Interviewer: The target is a DUF7226 domain-containing protein from Nostocales.

Target sequence: MFFCLFPLFQQTLNTKEINFKLSDESTDFLKKRHKIKILYFIRKILQCQVFYKTFESTLSNGEIPDKNEIIKIILSCNSKLNHKTADRRSSTVRRWIAWILSMISDE

Starting minibinder: SNNGEMTEEDRILKEVIKDIIEAFKRNGEDIKFIAEEFAELLEFMSPEEAKELAEIVIEALKELGYPELAKEFEKDFKKRFS

The predicted pose of the binder on its target:
């Protein structure tokens, strides 16, 4: 479940729900403040086309694309990269997408 | 350049980056590996965007008590974007 607190995250709003857990008011406040800051950084990452396309694919299919699919995405955004570089970069893409998913999936 | 000032958005990003680093450290990850993940991320950005974010990461590392690693990060950034 995802927090949807800022209009800046509008491209994902139509597929997410906000669950407001009943908890200590101070704990809720600190959680919201932390998530707001994290959403700023997630938005910055997702402004990169490779990350945006990989994230979109992840949401559509319910799982992070495999390495070869991420390489295809990388090369579609920059066809002049050699495959060795695209291979290395695919690992970075996968790790940051996994982190994004862990942040926007509620505990 | 004369620009060492941070915007309010930059300050927010710095706080987020520090929080991410601390969370990864709590999960047992090595601080040098964490810095490398940020360095790899920068290669997906335009040179101007990468420079702005690199400066924020450098400041975050210094504030967290890793001034030597911040220096190494800056040197590595200059190699990648030379």
């Amino acid at each position: 479940m995802f927090f949807c607190l800022f209009p800046l995250f509008q491209q994902t709003l139509n597929t997410k729900e906000i669950n407001f857990k009943l908890s200590d008011e101070s704990t809720d406040f600190l959680k919201k403040r932390h998530k707001i800051k994290i959403l700023y950084f997630i938005r910055k990452i997702l402004q990169c086309q490779v990350f945006y396309k990989t994230f979109e694919s992840t949401l559509s299919n319910g799982e992070i694309p495999d390495k070869n699919e991420i390489i295809k995405i990388i090369l579609s955004c920059n066809s002049k990269l050699n495959h060795k570089t695209a291979d290395r970069r695919s690992s970075t893409v996968r790790r940051w997408i996994a982190w994004i998913l862990s942040m926007i999936s509620d505990e | 350049s004369n620009n060492g000032e941070m915007t309010e958005e930059d300050r927010i990003l710095k706080e987020v980056i520090k929080d991410i680093i601390e969370a990864f450290k709590r999960n047992g990850e090595d601080i040098k590996f964490i810095a490398e993940e940020f360095a790899e991320l920068l290669e997906f950005m335009s040179p101007e965007e990468a420079k702005e974010l690199a400066e924020i990461v450098i400041e975050a590392l210094k504030e967290l008590g890793y001034p030597e690693l911040a220096k190494e990060f800056e040197k590595d950034f200059k190699k990648r974007f030379s």

Designer: All structures and binding effects here are computed, not measured.

Interviewer: True or false: D19H weakens binding.

Designer: True, it is predicted to be far weaker. The binder's Asp19, in helix 1, rests against target His34. Histidine keeps that contact and adds a hydrogen bond, so the contacts don't explain the drop. The starting design remains our reference, the best so far.

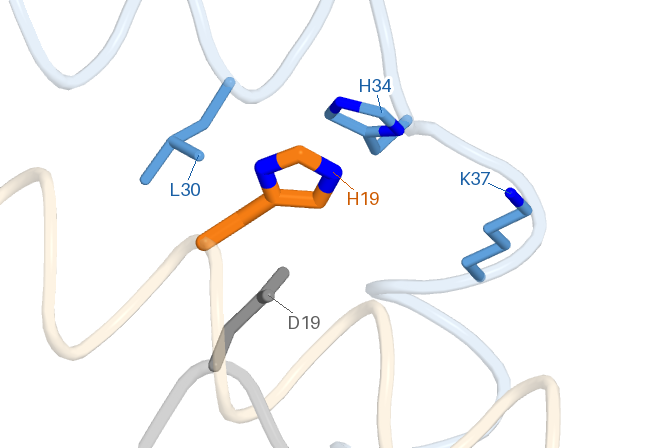
D19H near target Leu30, His34 and Lys37, with the old side chain gray, the new one orange and target residues blue. The close-ups each come from a single predicted structure, whose polar contacts are dashed; the text follows the consensus of the predictions, so the two can differ.

Interviewer: If the reference acquires L41I, which way does binding move?

Designer: Sharply downward, most likely. Leu41, in binder helix 2, nestles against target Phe41, Ile45, Phe51 and Trp96, while isoleucine reaches only Phe51 and Trp96. Branching closer to the backbone probably fits this hydrophobic patch poorly, despite new packing by binder Glu37 and Met45. Leucine stays.

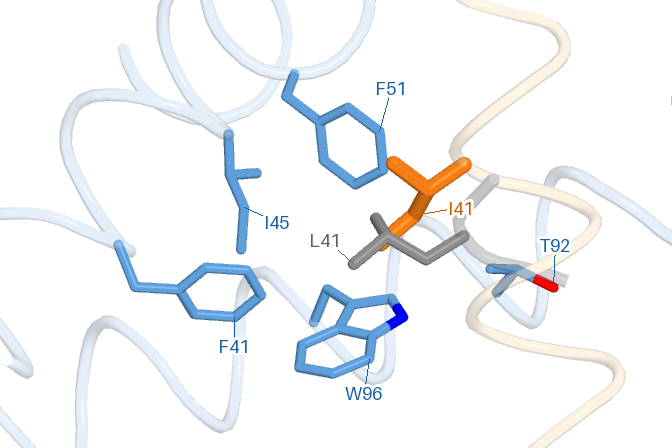
L41I among target Phe41, Ile45, Phe51, Thr92 and Trp96.

Interviewer: Can you tell me how binding shifts, if at all, with P47L?

Designer: It shifts upward in the prediction. Neither residue at this helix 3 position steadily touches the target, and binder Arg80 now approaches target Arg88, a like charge, so contacts don't explain the gain. Replacing rigid proline may let the helix settle differently. P47L joins the reference.

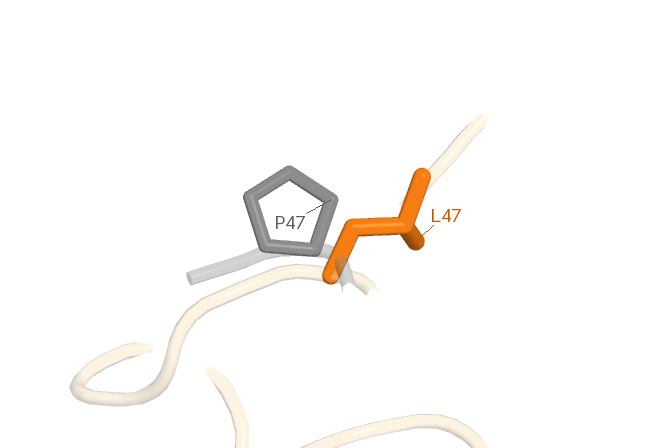
P47L, with no target residue close enough to draw.

Interviewer: True or false: L41I weakens this new reference.

Designer: True, predicted binding again falls steeply. This time isoleucine keeps target Ile45 and Phe51 but loses Trp96, and binder Glu37 loses its backbone hydrogen bond with that tryptophan. Salt bridges also rearrange. In both rounds isoleucine covers less of the patch, suggesting that shape matters as well as hydrophobicity.

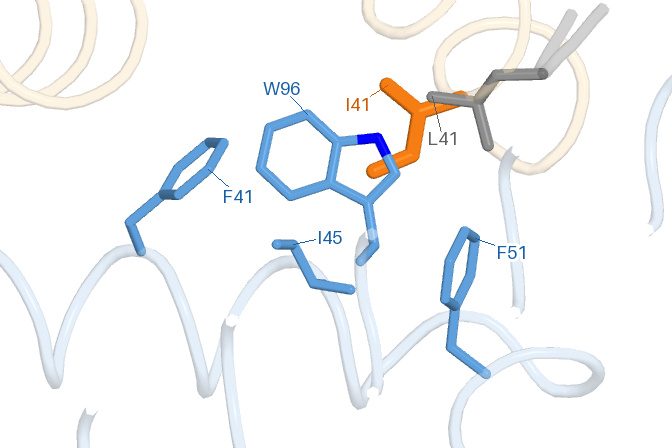
L41I beside target Phe41, Ile45, Phe51 and Trp96.

Interviewer: Suppose the reference takes on M45Y. Where does binding go?

Designer: Upward, by prediction. Met45, in a binder loop, only grazes target Cys48. Tyrosine packs against it and hydrogen-bonds to the backbone of target Lys44. A ring tipped with a hydroxyl can do both jobs, which plausibly explains the gain, though packing elsewhere shifts too. M45Y is carried forward.

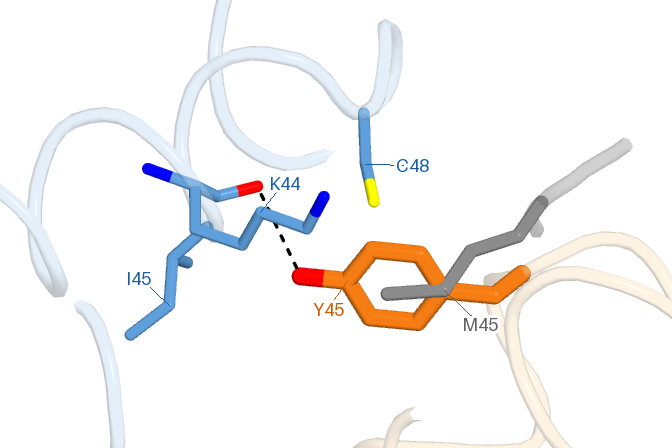
M45Y with target Lys44, Ile45 and Cys48.

Interviewer: How does binding shift, if at all, with E9L?

Designer: It is expected to fall, so the change is dropped. Glutamate and leucine at this helix 1 position both lie against target Tyr40, but binder Ile12 loses Tyr40 and binder Phe38 loses target Phe41. This spot may prefer a polar side chain.

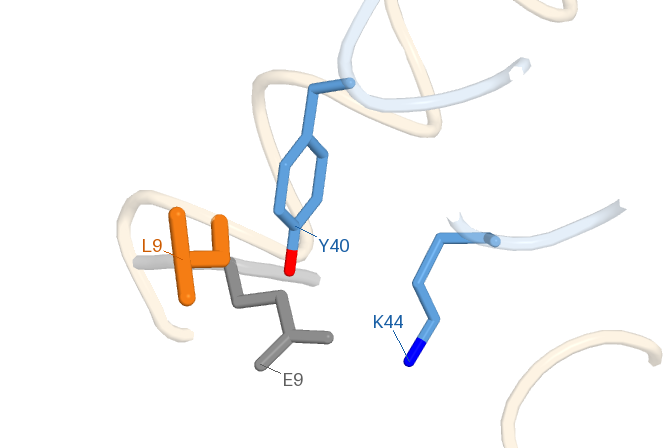
E9L next to target Tyr40 and Lys44.

Interviewer: True or false: L13M+R26N+E43W makes a weaker binder.

Designer: True, much weaker as modelled. In helix 1, Met13 keeps leucine's contacts with target Tyr40 and Phe41, and position 26 has no steady partner either way. In helix 2, Trp43 merely leans on target Arg89, where Glu43 forms salt bridges with Arg88 and Arg89. Losing that charge pairing is a plausible cause, but no change is isolated, and none is kept.

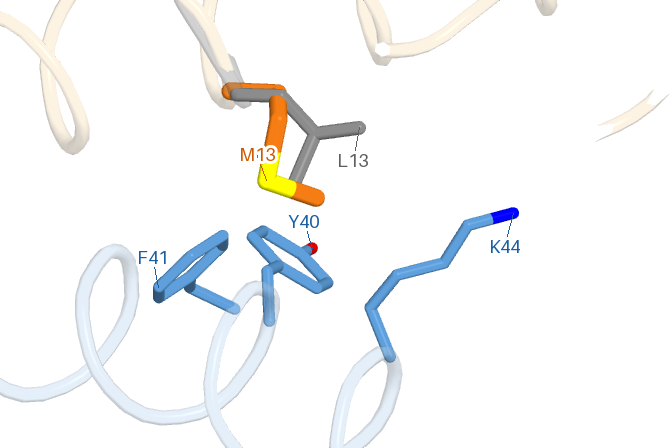
L13M against target Tyr40, Phe41 and Lys44.

Interviewer: If the reference gains D19S, which direction does binding take?

Designer: Downward, most likely. Both aspartate and serine only brush target His34 here. Elsewhere, binder Ile12 and Tyr45 lose their packing on target Tyr40 and Cys48, respectively, while binder Phe24 gains target Trp99, so the cost may be indirect. Asp19 stays.

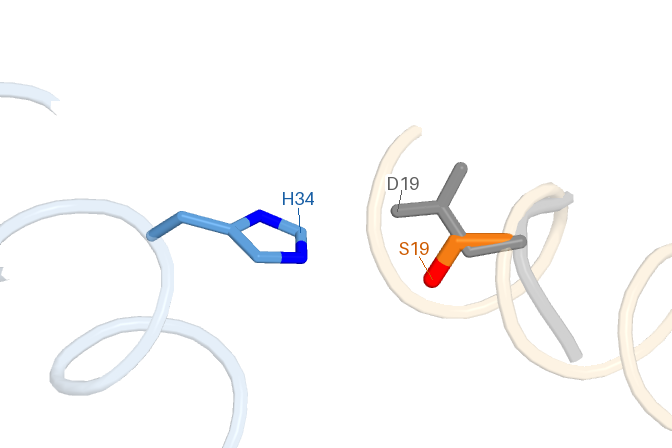
D19S near target His34, with the old binder laid onto the new pose.

Interviewer: Could you say what E15Q+F24M+L41E does to binding?

Designer: Predicted binding drops greatly, and the variant cannot be placed reliably on the target. In the reference, which stands, binder Glu15 pairs with target Lys37, Phe24 has no steady partner, and Leu41 meets target Ile45, Phe51 and Trp96. Burying a charge in that patch is my main suspect, though the changes come together.

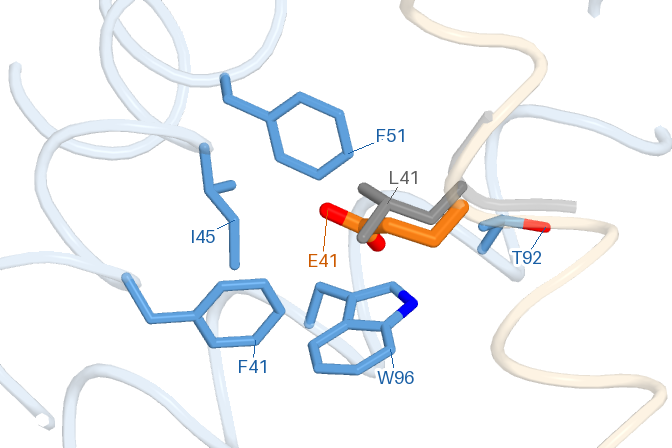
L41E laid onto the earlier design's pose, among target Phe41, Ile45, Phe51, Thr92 and Trp96.

Interviewer: True or false: R26K+E37Q+E40S weakens binding.

Designer: False, it is predicted to strengthen it. Binder position 26 still makes no steady contact. In helix 2, Gln37 keeps the packing on target Arg95 and the backbone hydrogen bond with Trp96, though it stops packing on Trp96. Ser40 keeps the hydrogen bond and packing with target Thr92. Both give up salt bridges to Arg95, while binder Phe24 gains target Trp96 and Trp99. Neutral side chains may let the binder seat better, but the credit belongs to the set, which enters the reference.

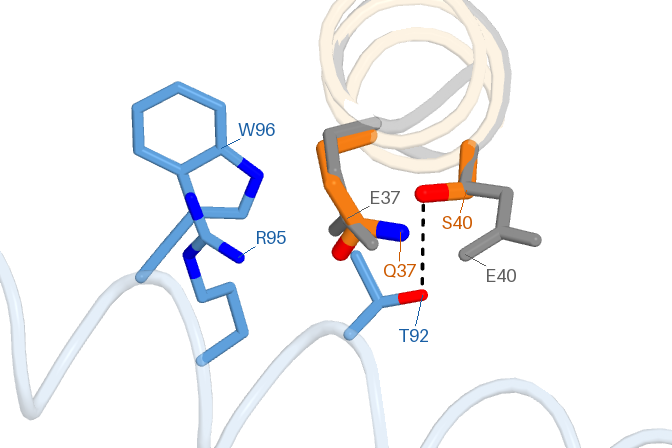
E37Q and E40S with target Thr92, Arg95 and Trp96.

Interviewer: Imagine adding L13V. Which way does binding move?

Designer: Downward, in the computed result. Binder Leu13 spans target Tyr40, Phe41 and Lys44, whereas the shorter valine misses Lys44. Binder Phe24 and Phe38 also lose some aromatic packing. Reach seems to matter, and leucine stays.

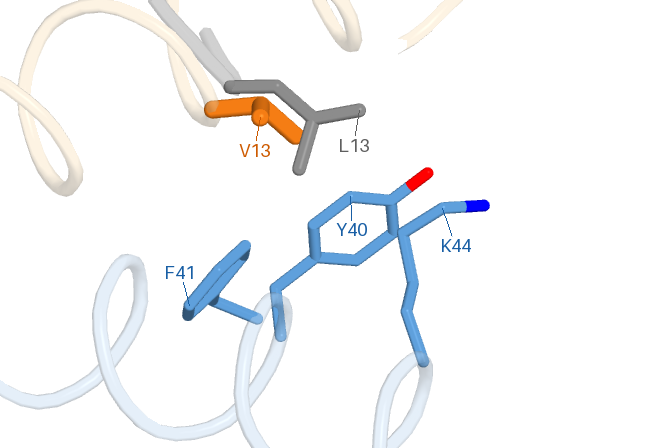
L13V beside target Tyr40, Phe41 and Lys44.

Interviewer: Can you tell me whether binding shifts with Q37A?

Designer: It shifts far downward in the prediction. Alanine retains the contact with target Arg95 and the backbone hydrogen bond with Trp96, and even packs on Trp96, so the contacts leave this unexplained. Perhaps a methyl group fills too little space. Gln37 remains.

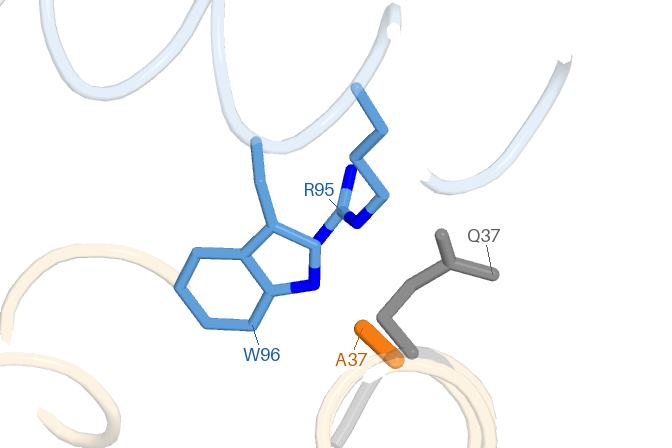
Q37A next to target Arg95 and Trp96.

Interviewer: True or false: E15D makes binding weaker.

Designer: False; predicted binding barely shifts. Glu15, in helix 1, only skims target Lys37 in this reference, while aspartate forms a salt bridge with it. Water may compete for that pairing, and binder Phe24 loses target Trp96. The change isn't kept.

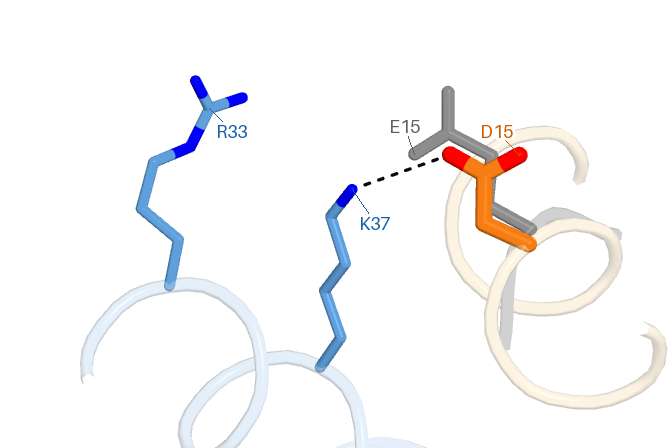
E15D near target Arg33 and Lys37.

Interviewer: Were the reference to acquire I20M, where would binding go?

Designer: Down, as modelled. Ile20, in helix 1, touches target Phe41, Trp96 and Trp99. Methionine loses Trp99, and binder Phe24 slips off target Arg95 and Trp96. The stiffer, branched isoleucine probably fits this aromatic cluster better, and it stays.

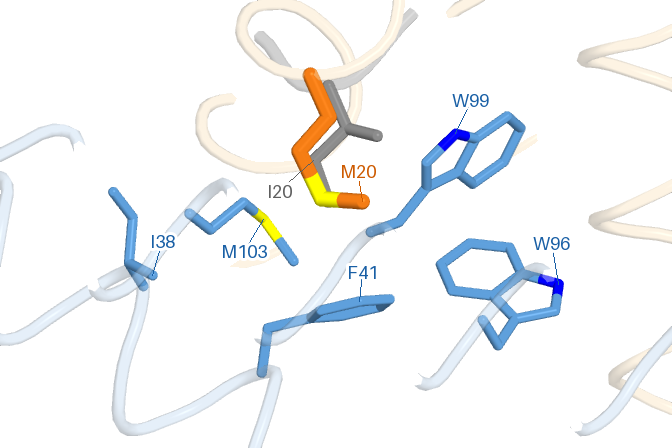
I20M among target Ile38, Phe41, Trp96, Trp99 and Met103.

Interviewer: How does binding shift, if at all, with D19N+E43S+E49Q?

Designer: It is predicted to stay about level. Binder Asn19 still touches target His34 but lacks the hydrogen bond aspartate makes in this reference. Ser43 trades salt bridges with target Arg88 and Arg89 for a hydrogen bond to Arg89. Position 49, in helix 3, has no steady contact. Binder Tyr45 loses its hydrogen bond but gains target Ile45 and Phe51, so gains and losses may cancel. The reference is unchanged.

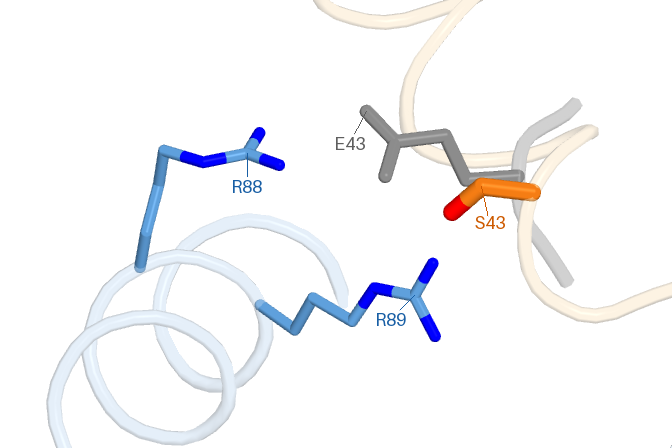
E43S with target Arg88 and Arg89.

Interviewer: True or false: F38L weakens binding.

Designer: True, according to the prediction. Phe38, in binder helix 2, bridges target Phe41 and Trp96, while leucine touches only Trp96. The broader ring seems better able to reach both, so it is retained.

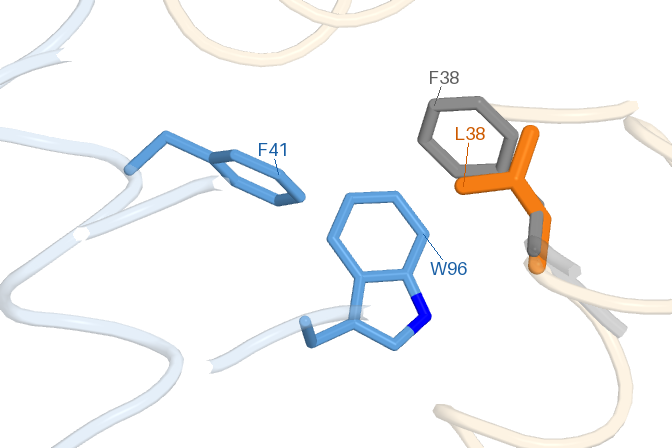
F38L beside target Phe41 and Trp96.

Interviewer: Suppose the reference acquires I17K+Q37M+E49D. Which way does binding move?

Designer: Steeply downward, most likely, with no trustworthy bound structure to inspect. Ile17, in helix 1, normally lies against target Phe41, where lysine would bring charge to a hydrophobic surface. Methionine also removes the binder's amide beside target Arg95, while position 49 has no steady contact to lose. The causes can't be separated, and the set is dropped.

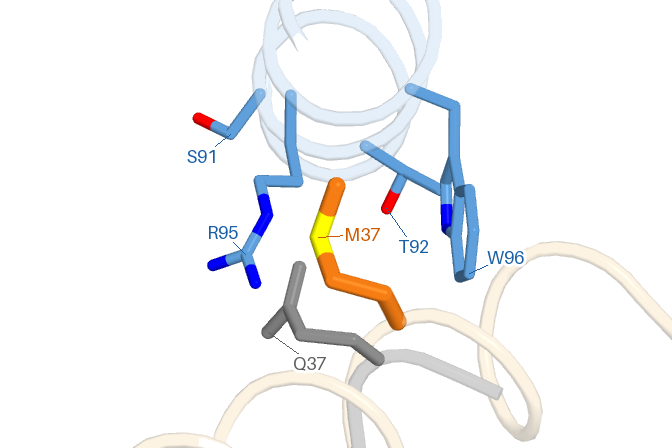
Q37M laid onto the earlier design's pose, near target Ser91, Thr92, Arg95 and Trp96.

Interviewer: Could you tell me how binding responds to E29S+Q37R+L41T?

Designer: It is computed to fall a long way, and the binder's placement is uncertain. Serine removes the charge that loop residue Glu29 pairs with target Arg95. Arg37 would put a positive charge beside that same arginine, and Thr41 offers the hydrophobic patch something smaller and more polar than leucine. Any of these could hurt, and none is kept.

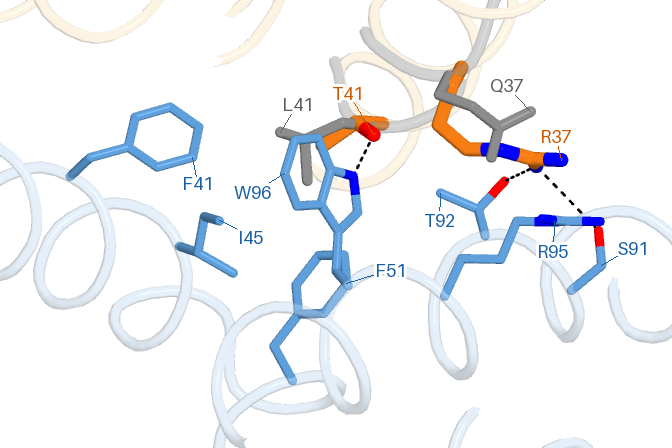
L41T and Q37R with target Phe41, Ile45, Phe51, Arg95 and Trp96.

Interviewer: True or false: E59A makes a weaker binder.

Designer: False; expected binding is about the same. Neither side chain at this helix 3 position holds a target contact. Binder Leu53 picks up target Lys44 without evident benefit, so the reference stands.

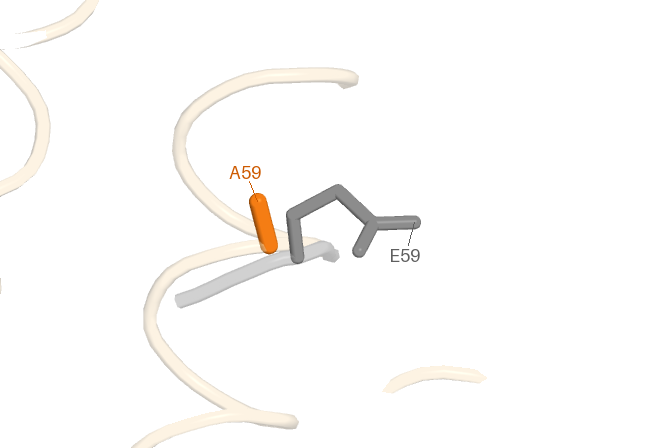
E59A, with no target residue near enough to show.

Interviewer: Which design comes out best overall?

Designer: The one carrying R26K+E37Q+E40S+M45Y+P47L. It is predicted to bind far better than the start, with a confidently modelled interface.

Its sequence: SNNGEMTEEDRILKEVIKDIIEAFKKNGEDIKFIAEQFASLLEFYSLEEAKELAEIVIEALKELGYPELAKEFEKDFKKRFS

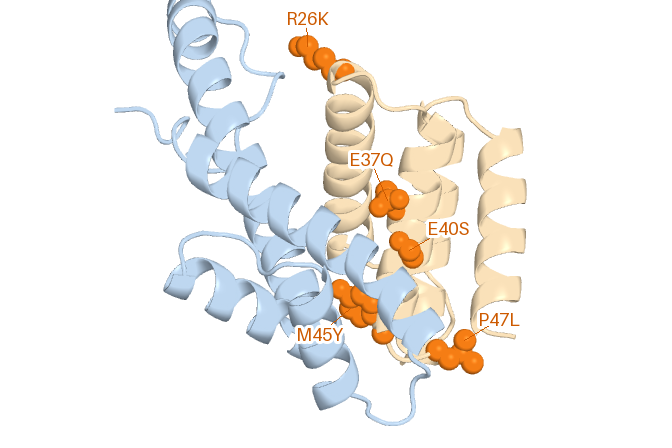
The whole final complex, with the target pale blue, the binder pale orange and side chains that differ from the start as orange spheres.

Interviewer: What does this target want from a binder?

Designer: The predictions favor closely fitted hydrophobic side chains over target Phe41, Ile45, Phe51, Trp96 and Trp99. On the binder, that means leucine at 13 and 41, isoleucine at 20 and phenylalanine at 38, where even conservative replacements lower predicted binding. Binder Val16, Ile17, Phe24 and Phe44 complete the packing, though none is changed alone. Tyrosine at 45 adds contact with target Cys48 and a hydrogen bond to the Lys44 backbone.

Around that core, they favor polar residues. Binder Gln37 and Ser40, which arrive together, meet target Arg95, Trp96 and Thr92. Binder Glu9 and Asp19 hydrogen-bond to target Tyr40 and His34. Binder Glu29 and Glu43 pair with the target's arginines, although Ser43 and Asn19 are tolerated within one combined change.

They argue against isoleucine at binder position 41, alanine at 37, leucine at 9, and histidine or serine at 19. Less certainly, because those changes come in sets, they discourage charges in the core and tryptophan at 43. An extra salt bridge or hydrogen bond doesn't guarantee a predicted gain, so preserving the core's fit comes first.